# Mutating a minibinder against a response regulator receiver domain-containing protein

The target was a response regulator receiver domain-containing protein from Alphaproteobacteria.

Target sequence: MTYRHIKGATVLVAEDNMLVALNIALALEDREARVLGPCARVSEALQMIEGANIAGAILDVDLIDGPVTPLAQALIAKGLPIVFCTGVGLPAELKALIPNAEVFLKPTEPERLIDKLNQMISSRMQASS

Starting minibinder: MEYSEEFQKRIYNFLMRKLKEKYPGDPEAFLEGADELKEIMKYLGLDVEIADEELDEHFKKFL

Co-folded model of the target and the binder:
Amino acid sequence: MTYRHIKGATVLVAEDNMLVALNIALALEDREARVLGPCARVSEALQMIEGANIAGAILDVDLIDGPVTPLAQALIAKGLPIVFCTGVGLPAELKALIPNAEVFLKPTEPERLIDKLNQMISSRMQASS
Amino acid sequence: MEYSEEFQKRIYNFLMRKLKEKYPGDPEAFLEGADELKEIMKYLGLDVEIADEELDEHFKKFL
Repeated sequence: MTYRHIKGATVLVAEDNMLVALNIALALEDREARVLGPCARVSEALQMIEGANIAGAILDVDLIDGPVTPLAQALIAKGLPIVFCTGVGLPAELKALIPNAEVFLKPTEPERLIDKLNQMISSRMQASS
Repeated sequence: MEYSEEFQKRIYNFLMRKLKEKYPGDPEAFLEGADELKEIMKYLGLDVEIADEELDEHFKKFL
């Protein structure tokens, strides 16, 4: 698998389980990406993306301070790809916002999340070239 | 579940980099934060002796 679109990119990680978040962060660094976060709170993530140029995000559906929906909305407004990793599936409001959302059920290997995000970033860059 | 020593070193070093980003140019805040990182490793079920080794190697460069 080629990770050329992840390499050198900054990826937001939002996950409230610290070890899960760290596994994802280290897997991103193995592919020479930079990690924004990891964040366990929606409010913190929203602040961080305003000051950063990110290529995409890997999100849980619930964080310490509530559903990830406001963060997902902000990322969609920026045209950024999102990969969800969740224990139960997407709530109805996220399905309505993102009808074809990329969702992985926990437990899943971080490599699968990163592979998908790299593919989504690649597709976006081809469309904008 | 036992994580490899190499994986645990990577976790600790990642957290140390994030701590340096939070307290740039403040070595005492950094050192106090490094002790907190050992408690975080203990909470996660990781080996705190690995954190001690990494911290000691970090400071060899300042002597």

All structures and outcomes here were computed, and none was checked by measurement.

Step 1. F7A+R10E+I11V+I40W was flagged as probably looser in predicted binding than the starting design, which remained the reference. The mutations trimmed two hydrophobic side chains and reversed a charge on the binder's first helix, and put a bulky ring on its second. Neither design could be placed reliably on the target, so contacts could not explain the decline.

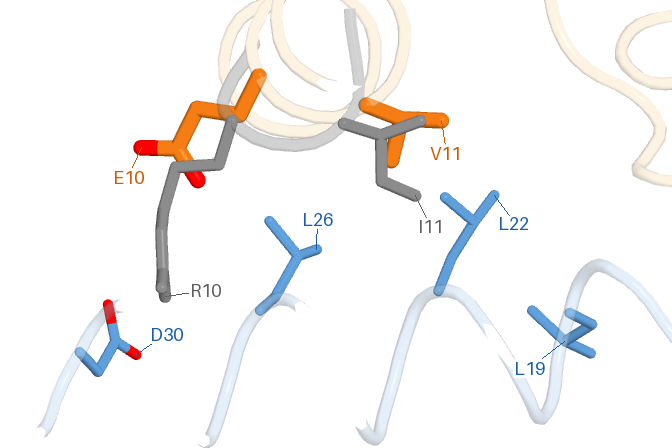
I11V and R10E near target Leu19, Leu22, Leu26 and Asp30, with old side chains in gray, new ones in orange and target residues in blue. Here and below, any dashes link polar atoms that lie close in one sampled model; a bond that most other predictions lack is treated as absent in the text.

Step 2. In silico, the I11A+L46F variant's affinity improved over the reference. The binder now took a defined position, with Ala11 on its first helix against target Leu22 and Phe46, in a loop, against target Leu19. The smaller alanine may have let the helix approach, while phenylalanine offered a broader nonpolar surface, but neither mutation was tested alone. Both were carried forward as the new reference.

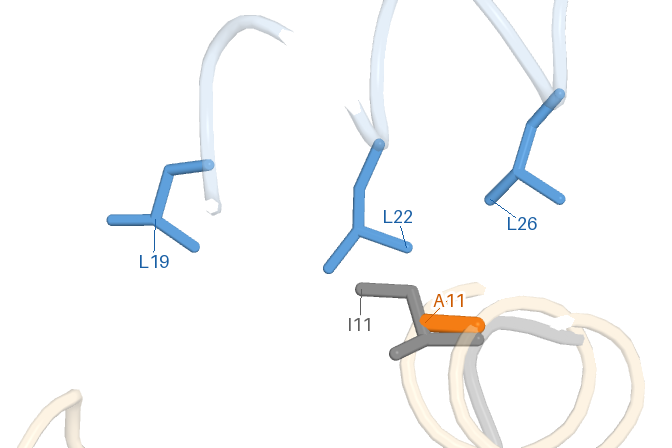
I11A beside target Leu19, Leu22 and Leu26.

Step 3. For variant K61R, predicted affinity was similar to that of the reference. Position 61, on the binder's third helix, kept its positive charge and made no lasting target contact with either side chain. Elsewhere, binder Ile40 gained contact with target Met18, without evident benefit. The mutation was dropped.

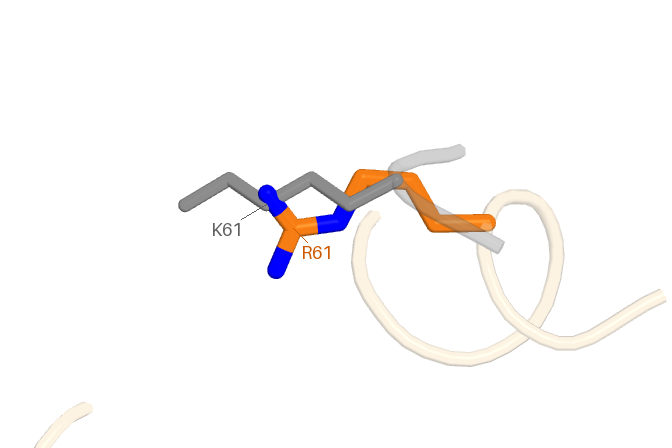
K61R, with no target residue near enough to show.

Step 4. Computed against the reference, R10L+A11D was strongly negative for binding. Binder Arg10 had formed a salt bridge with target Asp30, and had both rested against target Leu26 and hydrogen-bonded to its backbone. Leucine could supply neither polar interaction, and binder Asp11 put a charge where alanine had met the nonpolar target Leu22. Either change might explain why the variant had no dependable placement, and both were discarded.

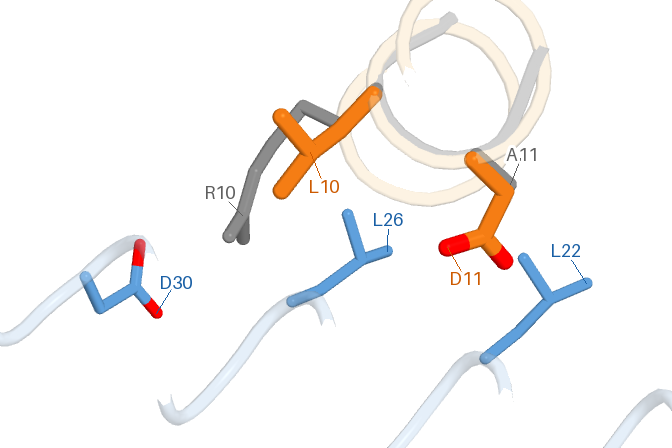
A11D and R10L, overlaid on the earlier design's pose, with target Leu22, Leu26 and Asp30.

Step 5. Applied to the reference, D56E yielded a binder predicted to be tighter. Neither aspartate nor glutamate at this third-helix position touched the target consistently, so contacts did not explain the gain. Glutamate generally suits helices better and may have steadied the binder's fold. The variant became the reference.

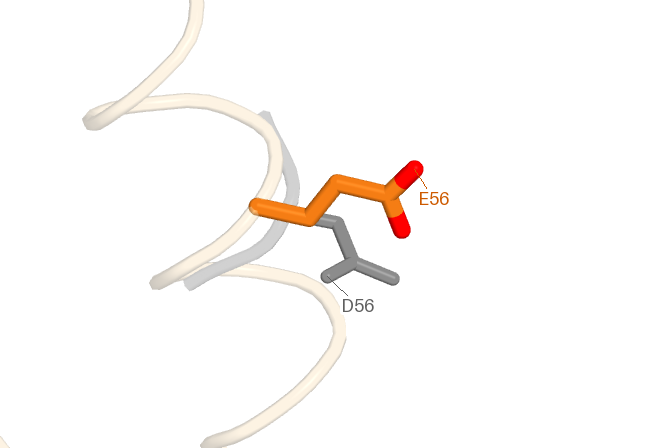
D56E, with no target residue in drawing range.

Step 6. Predicted affinity after A11L+F14W stood far below that of the reference. Binder Phe14 had nestled among target Leu22, Ala25, Leu26, Glu29, Val35 and Pro38, with binder Ala11 also meeting Leu22. Enlarging both left no well-defined complex. This closely fitted face may have lacked room for the added bulk, though the cost could not be divided between the mutations. Neither was kept.

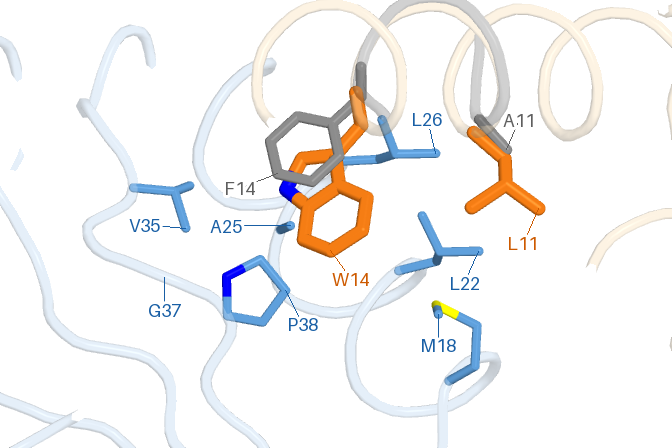
F14W and A11L, superimposed on the earlier design's pose, among target residues including Leu22, Ala25, Leu26 and Pro38.

Step 7. The prediction flagged D35E+L55I+F59Y as probably tighter than the reference. These were conservative exchanges: a longer acid on the binder's second helix, and a differently branched side chain and an added hydroxyl on its third. None of the positions engaged the target steadily before or after, so any benefit was presumably indirect. All three entered the reference.

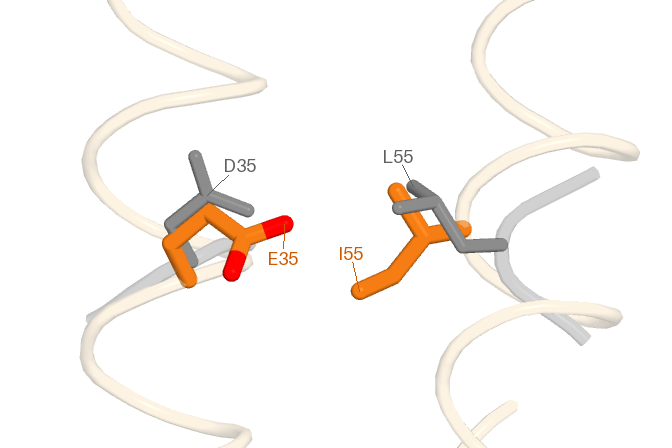
D35E and L55I, with no target residue close enough to appear.

Step 8. In silico, the affinity of Y3L+R10N+K18Q+L37V declined sharply from the reference. Binder Tyr3 had lain against target Leu19, binder Leu37 had grazed target Met18, and binder Lys18 had hydrogen-bonded to the backbone of target Val35 and Gly37. The variant found no reliable position and was set aside. Asparagine and glutamine lack the reach and charge of binder Arg10 and Lys18, a plausible cause, although four simultaneous mutations prevented any firm assignment.

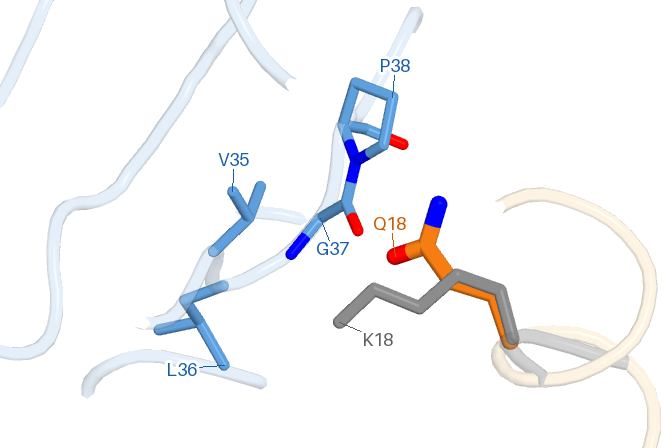
K18Q, laid onto the earlier design's pose, beside target Val35, Leu36, Gly37 and Pro38.

Step 9. Variant K18I had much lower predicted affinity than the reference. The hydrogen bonds from binder Lys18 to the backbone of target Val35 and Gly37 disappeared, and isoleucine only brushed target Gly37 and Pro38. This single mutation isolated the position's importance. Backbone carbonyls accept hydrogen bonds from lysine's amino group, which probably explains why a hydrocarbon was a poor substitute. Lysine stayed.

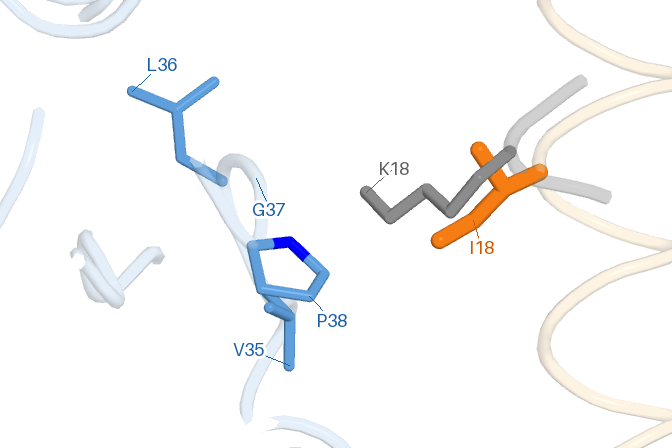
K18I next to target Val35, Leu36, Gly37 and Pro38.

Step 10. The computed outcome of F14W+L44R, relative to the reference, was heavily negative for binding. Tryptophan again replaced the well-surrounded binder Phe14, while a charged arginine replaced binder Leu44, which had reached from the second helix to target Met18 and Leu19. No trustworthy arrangement emerged. Crowding, a charge against a nonpolar patch, or both could have been responsible, and the pair was rejected.

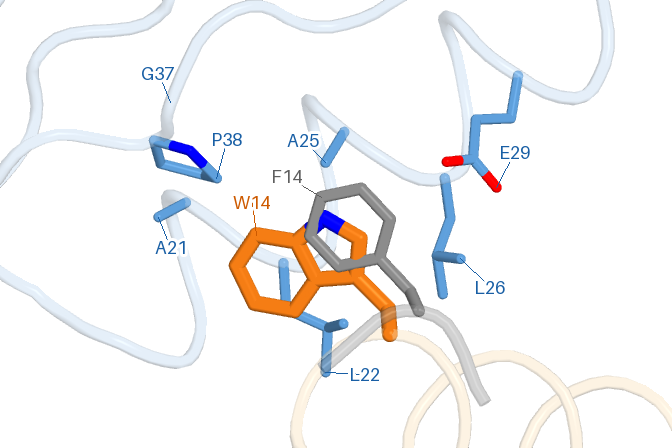
F14W among target residues including Leu22, Ala25, Leu26, Glu29 and Pro38.

Step 11. M1S+E6K+Y12L+K42L, applied to the reference, yielded tighter modelled binding. These positions, at the binder's amino terminus and on its first two helices, had no persistent target contact in either form. Elsewhere, binder Phe7 gained contact with target Asn23, and binder Met41 lost contact with target Leu22. That suggested a small change in how the binder sat, attributable to no single mutation. The set was carried forward as the reference.

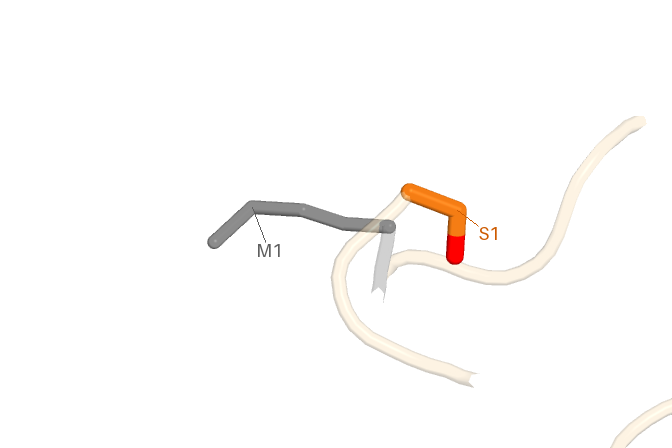
M1S, with no target residue near enough to draw.

Step 12. After F7Y+R10E, expected affinity stood far below that of the reference. Binder Phe7 had leaned on target Asn23 and Leu26, and binder Arg10 had paired with target Asp30. The variant could not be positioned with confidence. Glutamate would be expected to repel that aspartate, and tyrosine's hydroxyl may have added a cost of its own. The reference was unchanged.

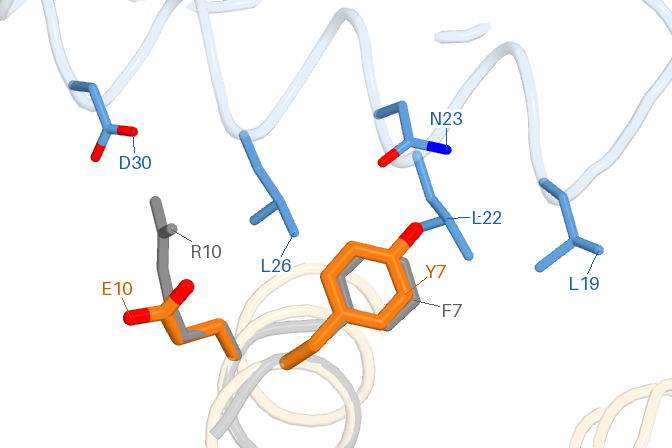
F7Y and R10E, overlaid on the earlier design's pose, near target Asn23, Leu26 and Asp30.

Step 13. F14R+L15Y+R17Q+F46Y was flagged in the prediction as probably far looser than the reference. Besides putting a charge in place of the binder's Phe14 ring, it removed the charge through which binder Arg17 had paired with target Glu29. It also placed larger, more polar tyrosines where binder Leu15 and Phe46 had met target Leu22 and Leu19, respectively. With no settled complex to inspect, the causes could not be separated, and all four were abandoned.

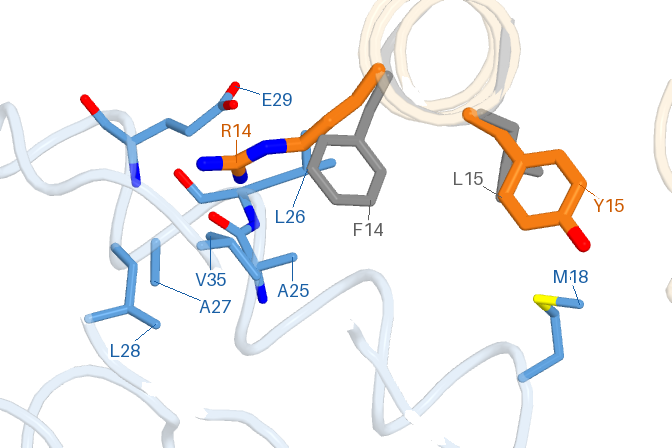
F14R and L15Y, superimposed on the earlier design's pose, with target residues including Met18, Ala25, Leu26 and Glu29.

Step 14. In silico, the F7Q+K18T+L37Y+L44Y variant's affinity fell steeply relative to the reference. The binder lost the Phe7 ring that had covered target Leu26, and its Thr18 was probably too short to reach the target backbone as lysine had. Two tyrosines also replaced binder leucines near target Met18, possibly crowding it. The variant's placement was uncertain, leaving these explanations tentative, and it was not kept.

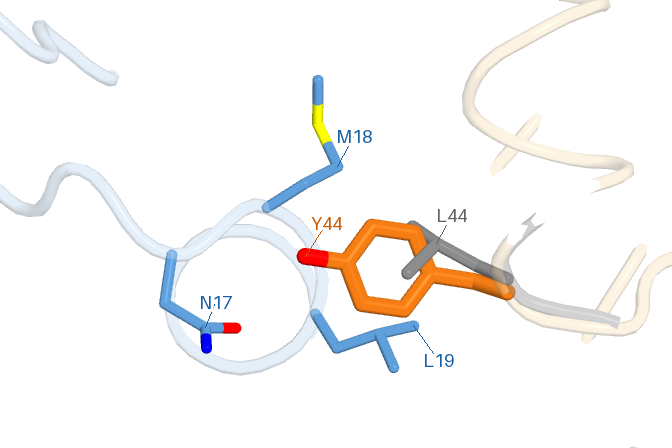
L44Y, laid onto the earlier design's pose, beside target Asn17, Met18 and Leu19.

Step 15. For variant F14Y+K18R+L44F, modelled affinity was far lower than the reference's. Each new side chain retained only part of its predecessor's contacts. Binder Tyr14 no longer met target Val35, binder Arg18 bonded to the backbone of target Gly37 but not Val35, and binder Phe44 kept target Leu19 but lost Met18. Binder Ile40 picked up that methionine without rescuing the variant, which was dropped. Similar chemistry was apparently insufficient when the shapes changed together.

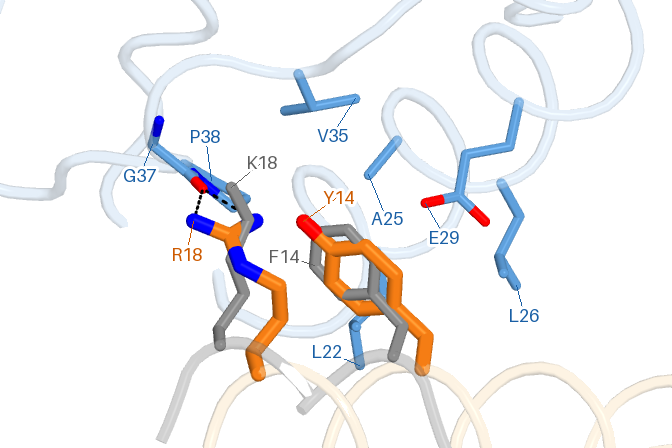
F14Y and K18R with target residues including Leu22, Leu26, Val35 and Gly37.

Step 16. Computed against the reference, Y3R+K18L came out negative for binding. Arginine at binder loop position 3 gave up tyrosine's contact with target Leu19. Binder Leu18 lost lysine's backbone hydrogen bonds and merely skimmed target Gly37 and Pro38. The decline was milder than with K18I, perhaps because helices accommodate leucine more readily, though the accompanying mutation clouded the comparison. Neither was retained.

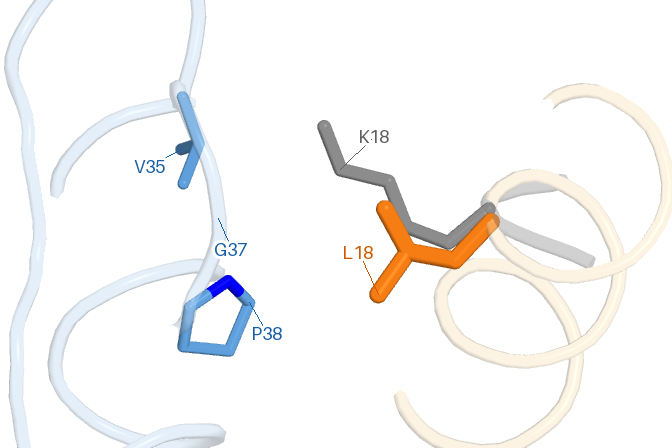
K18L near target Val35, Gly37 and Pro38.

Step 17. Applying F7H+R10L yielded a binder predicted to be much looser than the reference. Binder Phe7 and Arg10 had both contacted target Leu26, whereas the variant had no clear binding position. Histidine offered a smaller, more polar ring, and leucine could not reproduce the salt bridge to target Asp30. Every variant replacing Arg10 had fared worse, although always alongside other mutations. This one was also discarded.

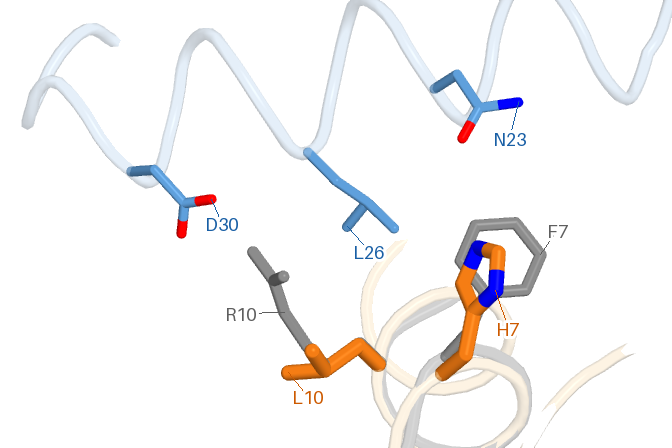
F7H and R10L, overlaid on the earlier design's pose, with target Asn23, Leu26 and Asp30.

Step 18. Computed affinity after L15I+M41K stood far below that of the reference. Binder Ile15 still met target Leu22, as leucine had, but lysine at binder position 41 lost methionine's contact with target Met18. A new contact from binder Ile40 to Met18 did not compensate. Lost nonpolar packing was a plausible cause, though isoleucine might also have strained the first helix. The reference was retained.

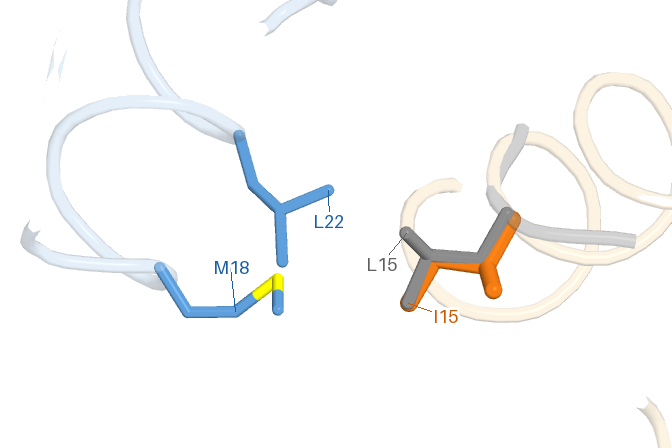
L15I beside target Met18 and Leu22.

The best design overall came from step 11 and carried M1S+E6K+I11A+Y12L+D35E+K42L+L46F+L55I+D56E+F59Y. It was predicted to bind far better than the start, with a confidently modelled interface.

Final sequence: SEYSEKFQKRALNFLMRKLKEKYPGDPEAFLEGAEELKEIMLYLGFDVEIADEEIEEHYKKFL

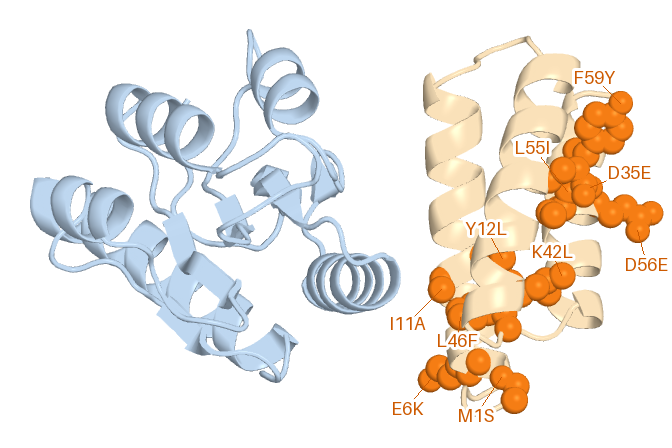
The whole final complex, with the target in pale blue, the binder in pale orange and side chains that differ from the start as orange spheres.

The predictions favored a binder helix laid across target Leu22 and Leu26, with Phe14 at its center, nonpolar Phe7 and Leu15 alongside, and a small alanine at position 11. Binder Tyr3, Met41, Leu44 and Phe46 extended the hydrophobic cover over the target's Met18 and Leu19 patch. Around this core, long, positively charged side chains were favored: binder Arg10 for target Asp30, binder Arg17 for target Glu29, and binder Lys18 for the backbone of target Val35 and Gly37. Of these interface positions, only Lys18 was tested alone.

The predictions disfavored replacing that lysine, as well as combinations that enlarged binder positions 11 or 14, put charges on the hydrophobic face or removed the salt bridges. Once the interface had formed, they favored preserving it and varying positions that did not contact the target.